# Minibinder mutations against a PrcB C-terminal domain-containing protein

Target, from Gammaproteobacteria: MKRIAWAILAALALTSGCGYPGGGGLGNVVLPVKTLYGSGQCGGLDQPVVIWIASPEAWQQRYGQVMSLRTEPPPPPAVDFPRAGVLLMAMGSRPSSGYGLSLAEEFATVRDGVLMVRVDWRESLPGYRQAQVMSSPCLLALLPDALFNRIQVLDQEGRLRLEGIR

Starting binder, 69 residues: SDDELRRALQAALRGPLDEERKRYIRRLFREMRRRGLKFDPEYYRAFFGEEAFEVLLRLYQEEEEEAEQ

The predicted pose of the binder on its target:
């Protein structure tokens, strides 16, 4: 606790100059986010995309598509629609096994109707041997339904990697 | 930074909700309110078991009530 409290105090040092409009703006809301599934070999996802899955029917369809390359996939995790939904994030087809993505944080934010999610976006490592097989990395993340109509997925360097509309 | 505060909150919420951790989470809620960062416990309902969620909800409500005084 003392080490965490010290780090929090140092991290919480005031930065002056940010005003909060009391009645005019959308809040900067923190949301939990949790990985449901990630793989380098997701079916039916040959293009980069981010998709919000808002219903049990869409979830069953997308989960089945994603898992279509597996012989005995587990059943889809239960999701409390419409209170929660699933964010599908895909890199698209890639030429080797050195590509992948995973959540960088266990939180997301909504500001001004934009959902922002951070990922570790991995691309082929220089100097490493990679399997010369096509891959299709994707990530399925659980989030609560919130007031957003746009989605941004940023990498570990803050670069926009995926963008979508709800 | 605000992200460090959010990260600390998520880490604290993963642990058991003993009295020391509850006091720590309340400090995080106070700092979030001071910065104008929004937190809504209902967004966490699907991420907690029923008992843990009720503890979180009470913890948040108590901090909100204290701040109104």
């Amino acid at each position: 606790m003392k080490r965490i409290a010290w780090a929090i105090l140092a991290a919480l040092a005031l930065t002056s100059g940010c005003g909060y409009p009391g009645g005019g703006g959308l809040g900067n809301v923190v949301l939990p986010v949790k990985t449901l599934y990630g793989s380098g070999q997701c079916g039916g996802l040959d293009q980069p995309v981010v998709i919000w899955i808002a219903s049990p029917e869409a979830w069953q369809q997308r989960y089945g598509q994603v898992m279509s390359l597996r012989t005995e996939p587990p059943p889809p995790p239960a999701v409390d629609f419409p209170r929660a939904g699933v964010l599908l994030m895909a890199m698209g087809s890639r030429p080797s096994s050195g590509y992948g993505l995973s959540l960088a944080e266990e939180f997301a934010t909504v500001r001004d109707g934009v959902l922002m999610v951070r990922v570790d976006w991995r691309e082929s490592l220089p100097g490493y041997r990679q399997a010369q097989v096509m891959s299709s990395p994707c990530l399925l993340a659980l989030l609560p339904d919130a007031l957003f109509n746009r989605i941004q997925v940023l990498d570990q360097e803050g670069r926009l990697r995926l963008e979508g509309i709800r | 930074s605000d992200d460090e505060l959010r990260r600390a909150l998520q880490a604290a919420l993963r642990g058991p909700l003993d009295e020391e951790r509850k006091r720590y989470i309340r400090r995080l809620f106070r700092e979030m309110r001071r910065r104008g960062l929004k937190f809504d416990p209902e967004y966490y309902r699907a991420f907690f078991g029923e008992e843990a969620f009720e503890v979180l909800l009470r913890l948040y409500q108590e901090e909100e009530e204290e701040a109104e005084q």

Binder helix 1 lies against target E105, E106 and F107. A binder loop pairs with the backbone of target N28 and V30, and helix 3 covers a largely hydrophobic patch including target L31, P32 and L142 to P144. Helix 2 initially touches the target's N-terminal segment.

All structures and effects on binding here are computed, not measured. Each step is compared with the reference, the best design so far.

## R6→I and K38→V

The pair is annotated as affinity-enhancing in the prediction. In helix 1, I6 gives up arginine's hydrogen bond to target N28 and contact with T109, but still packs on V30 and F107. Loop residue V38 retains the backbone hydrogen bonds to target N28 and V30, and binder M32 now reaches target V30. Compact hydrophobic side chains plausibly suit this nonpolar surface, though neither mutation can be credited alone. This design becomes the reference.

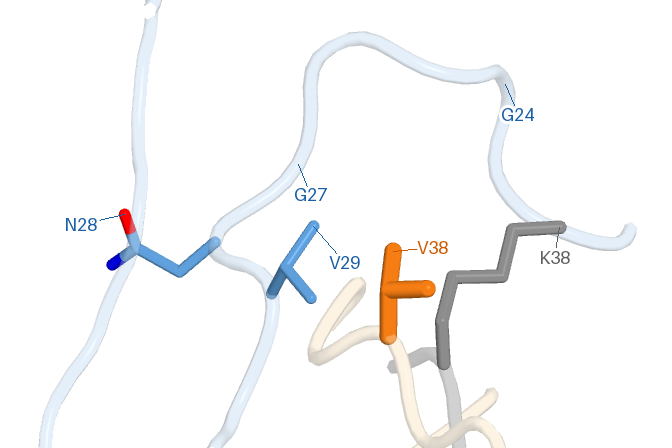
K38→V beside target G27, N28 and V29, with the old side chain gray, the new one orange and the target blue. Each close-up shows one of several predicted models, with close polar atoms joined by dashes; the text goes by what most predictions agree on, which may be fewer bonds.

## A46→N

Predicted affinity following A46→N is maintained. In helix 3, alanine only grazes target R83 and A84, while asparagine hydrogen-bonds to target D80. Binder M32 loses contact with target V30, which may offset the new bond. The reference stays.

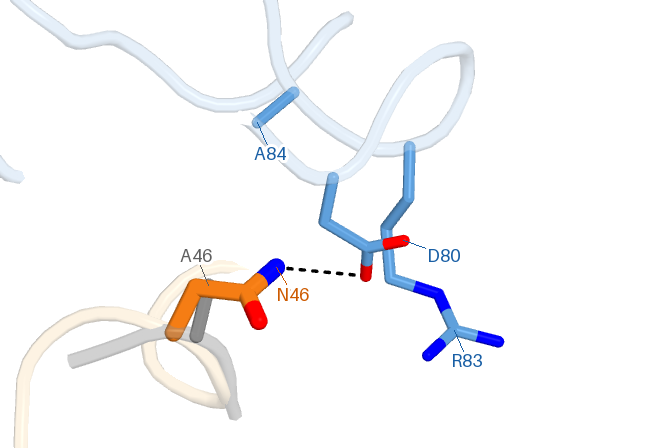
A46→N near target D80, R83 and A84.

## Y44→F and A46→N

Swapping in both is expected to leave a weaker binder. In helix 3, F44 extends tyrosine's packing on target P32 to V30 and L31, while N46 only brushes target D80 and R83. Since A46→N alone is neutral, suspicion falls on Y44→F. Neither is kept.

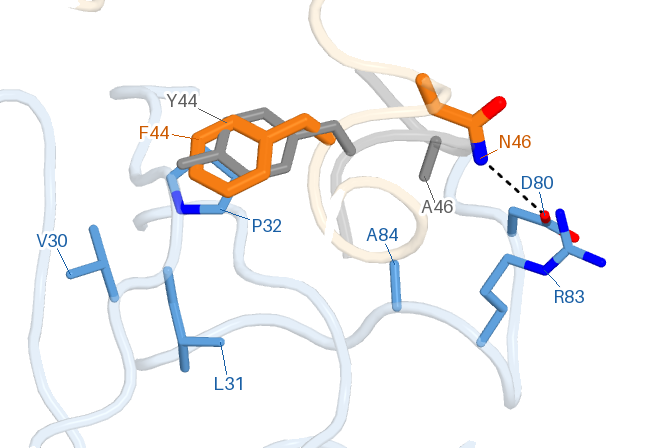
Y44→F and A46→N with target V30, L31, P32, D80, R83 and A84.

## Y44→F

The computed effect of Y44→F alone is unfavorable. The ring again touches target V30, L31 and P32, but the binder shifts, and its M32 and R45 lose their packing on target V30 and R83. The missing hydroxyl may help position the ring. Tyrosine stays.

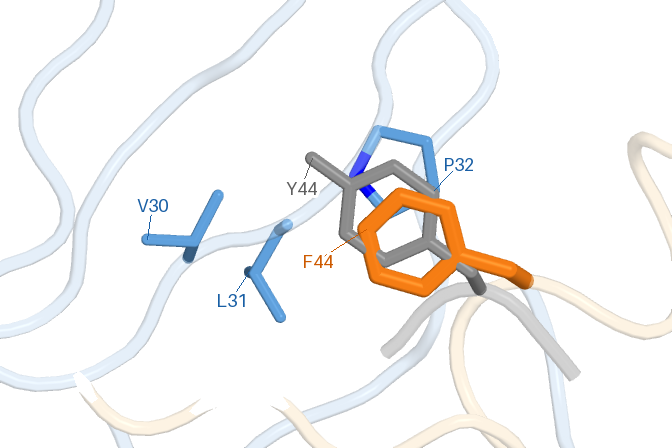
Y44→F against target V30, L31 and P32.

## R27→A and Y43→H

The bottom line for this pair is essentially unchanged predicted binding. Position 27, in helix 2, has no stable target contact either way. In helix 3, the smaller histidine keeps tyrosine's contacts with target L31 and P144 but loses V29 and A146 as the binder shifts. The retained contacts may be the more important ones. Neither mutation is adopted.

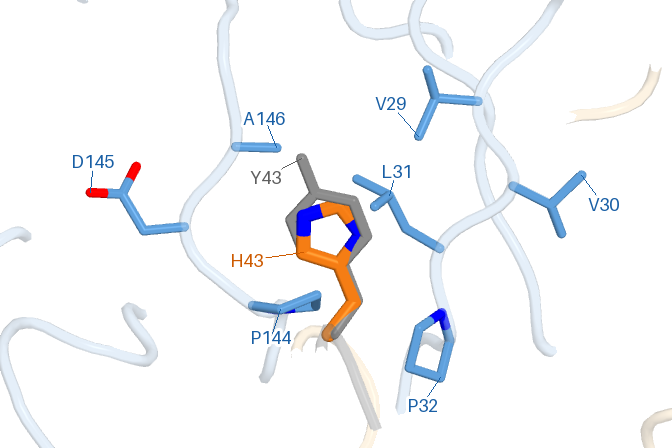
Y43→H near target V29, L31, P144 and A146.

## R30→N and R33→S

Evaluated together, these mutations hurt modelled binding. Neither helix 2 position holds a target contact before or after, so direct contacts do not explain the result. The binder moves and its M32 leaves target V30. Asparagine and serine favor helices less than arginine does, which could matter. Both arginines stay.

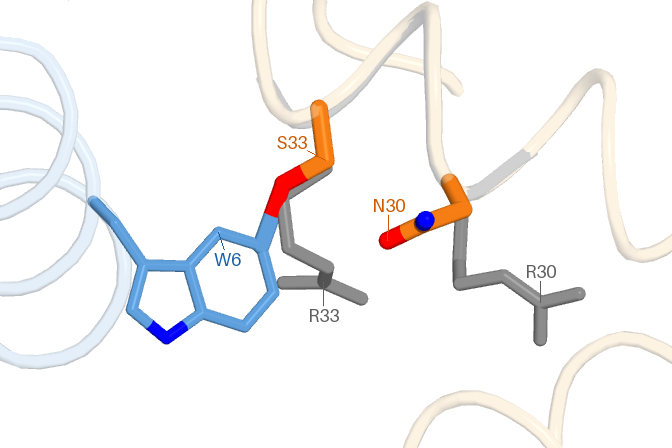
R30→N and R33→S with target W6.

## E31→I and Y43→I

This pair is annotated as strongly affinity-reducing in the prediction. No reliable bound arrangement emerges, so new contacts cannot be described. In the reference, helix 2 residue E31 has no lasting target contact, while Y43 covers target V29, L31, P144 and A146. Branched isoleucine may be a poor substitute for a flat ring, although Y43→I is not isolated. Both mutations are dropped.

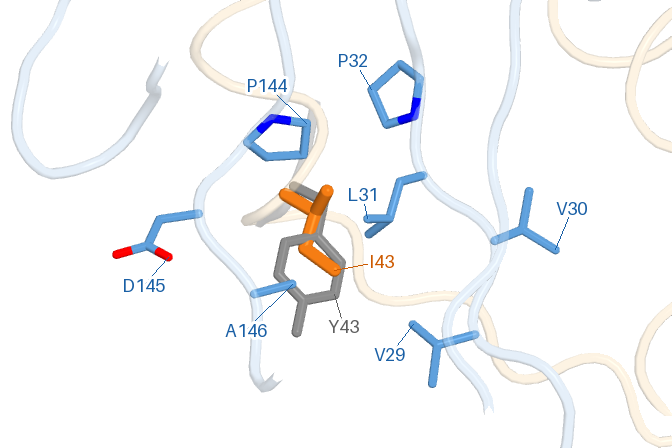
Y43→I laid onto the earlier design's pose, near target V29, L31, P144 and A146.

## F47→T

Affinity following F47→T is predicted to decrease. In helix 3, phenylalanine packs against target P32, V33, K34, L142, L143 and P144, whereas threonine scarcely reaches P32. The binder shifts and gains a backbone hydrogen bond from its G36 to target N28, but that apparently cannot make up for uncovering this hydrophobic patch. F47 is retained.

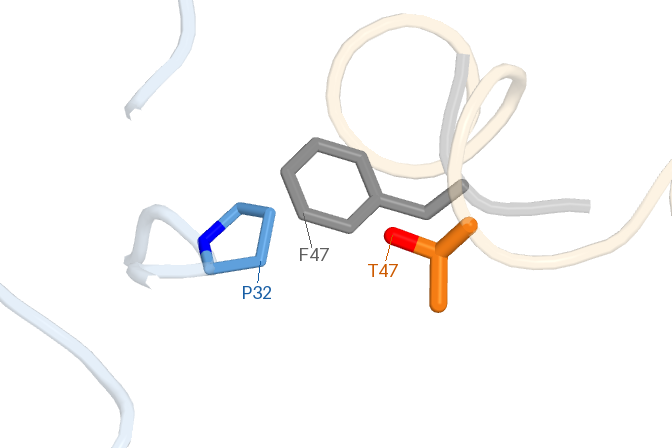
F47→T beside target P32.

## Y43→H

Swapping in Y43→H alone should leave a roughly equally good binder, by the calculation. As before, the binder shifts, and histidine holds target L31 and P144 while releasing V29 and A146. A smaller aromatic ring seems sufficient, but offers no gain, so Y43 stays.

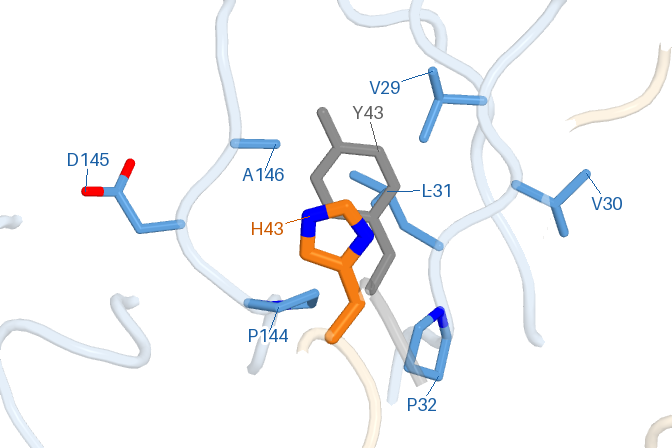
Y43→H with target V29, L31, P144 and A146.

## R27→G and E31→D

The predicted effect on binding is null. Neither helix 2 position engages the target consistently, before or after, which probably explains the tolerance even for helix-weakening glycine. The reference is unchanged.

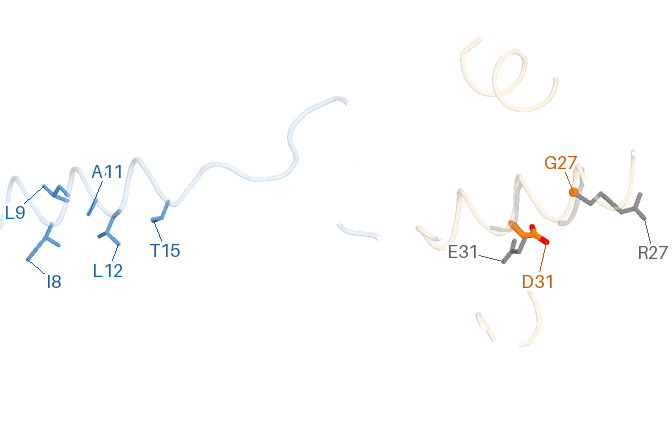
R27→G and E31→D with target I8, L9, A11, L12 and T15.

## Y44→K

The bottom line on Y44→K is much poorer predicted binding. Tyrosine rests on target P32, while the lysine variant has no trustworthy placement on the target. A flexible, charged chain likely cannot replace a ring stacked on proline. Together with Y44→F, this suggests that both ring and hydroxyl matter. Y44 stays.

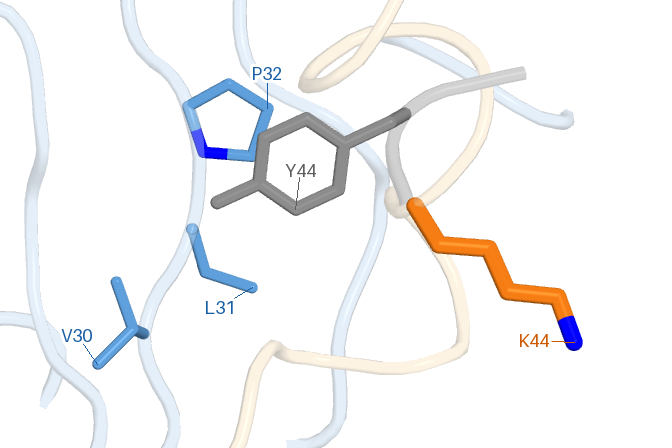
Y44→K laid onto the earlier design's pose, beside target V30, L31 and P32.

## E31→Q and R45→W

On evaluation, this pair hurts computed binding. Q31, like glutamate, makes no persistent target contact. In helix 3, R45 packs on target R83 despite their like charges; tryptophan removes that repulsion and packs on target D80 and R83. Binder G36 gains a backbone bond to target N28, while M32 loses target V30. These contacts do not clearly explain the decline, and neither mutation is kept.

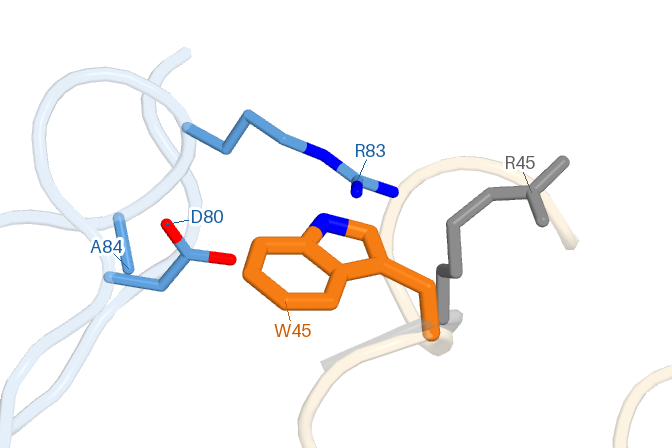
R45→W near target D80, R83 and A84.

## R27→Y and E31→F

The predicted annotation for this pair is affinity-neutral. Y27 remains without a stable target contact, while F31 picks up target L9 as the binder shifts. A hydrophobic contact with the N-terminal helix apparently adds little. The reference stands.

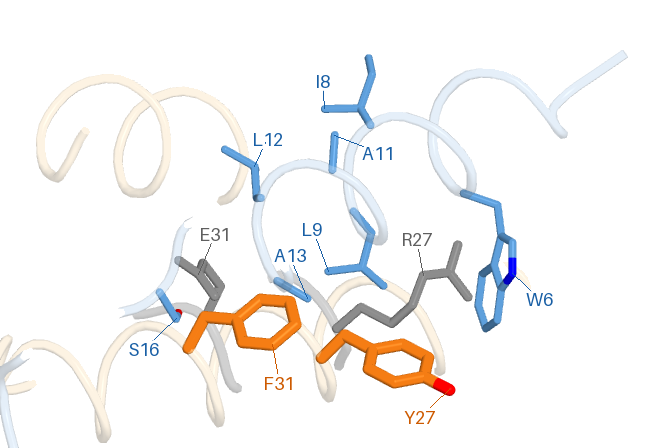
R27→Y and E31→F with target W6, I8, L9 and L12.

## Q10→M

Modelled affinity increases following Q10→M. In helix 1, glutamine hydrogen-bonds to the backbone of target E106, whereas methionine packs on E106 and F107. Its flexible, nonpolar chain probably suits the neighboring aromatic ring better. The binder also shifts, and its Y44 gains a hydrogen bond to the backbone of target V30, which may contribute. This design becomes the reference.

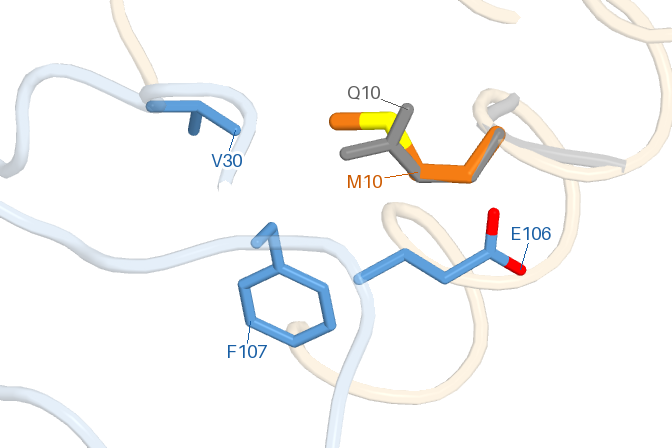
Q10→M with target V30, E106 and F107.

## A8→E

Swapping in A8→E is expected to leave binding about as strong. The binder shifts, but this helix 1 position holds no target contact with either residue, so the added charge probably faces solvent. A8 stays.

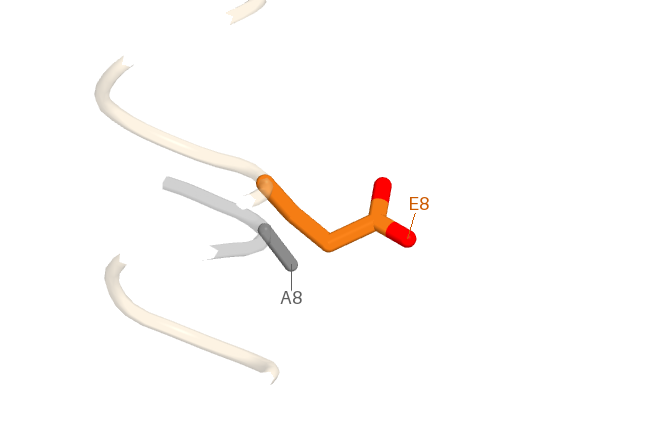
A8→E, with no target residue close enough to be drawn.

## Y43→A and Y44→F

The predicted effect of this pair is unfavorable. The binder sits differently, and A43 keeps only target P144, losing V29, L31 and A146. F44 packs on target V30, L31 and P32 but cannot form tyrosine's hydrogen bond to the V30 backbone. Y44→F already lowers predicted binding alone, so alanine's share is uncertain. Both tyrosines stay.

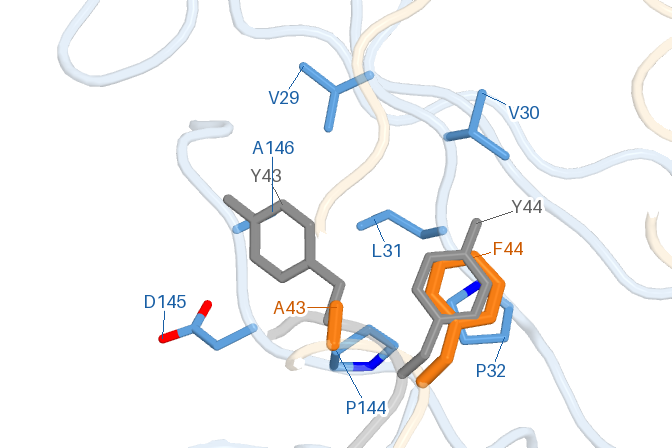
Y43→A and Y44→F with target V29, V30, L31, P32, P144 and A146.

## Final design

The best design carries R6→I, Q10→M and K38→V. Its predicted binding is far better than the start's, and its interface is confidently modelled.

Final sequence: SDDELIRALMAALRGPLDEERKRYIRRLFREMRRRGLVFDPEYYRAFFGEEAFEVLLRLYQEEEEEAEQ

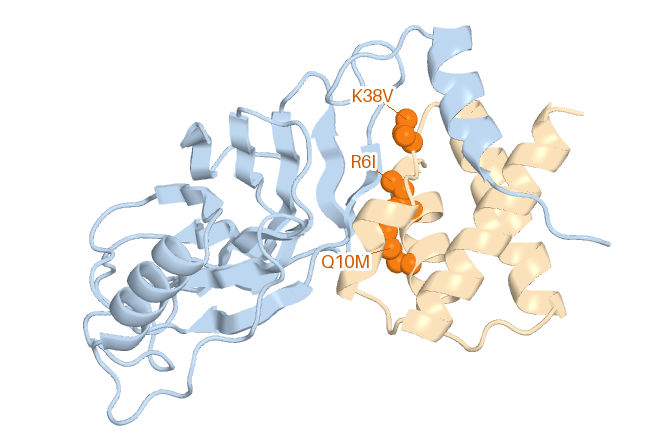
The final complex, with the target pale blue, the binder pale orange and side chains that differ from the start as orange spheres.

## What the target wants

The predictions favor an aromatic cluster on binder helix 3: F47 for the hydrophobic patch between target P32 and P144, tyrosine at 44 for target P32 and the V30 backbone, and tyrosine or histidine at 43 for target L31 and P144.

On helix 1, they favor nonpolar M10 against target F107, along with I6 and loop residue V38, which are supported only as a pair. The loop keeps its backbone pairing with target N28 and V30. Binder D3, R7 and R14 form salt bridges with target R118, E105 and E106, respectively, though their value is untested.

The predictions argue against threonine at binder position 47, lysine or phenylalanine at 44, and the combinations tried with isoleucine or alanine at 43, tryptophan at 45, or replacement of both R30 and R33. Binder positions 8, 27, 31 and 46 tolerate changes without a predicted gain.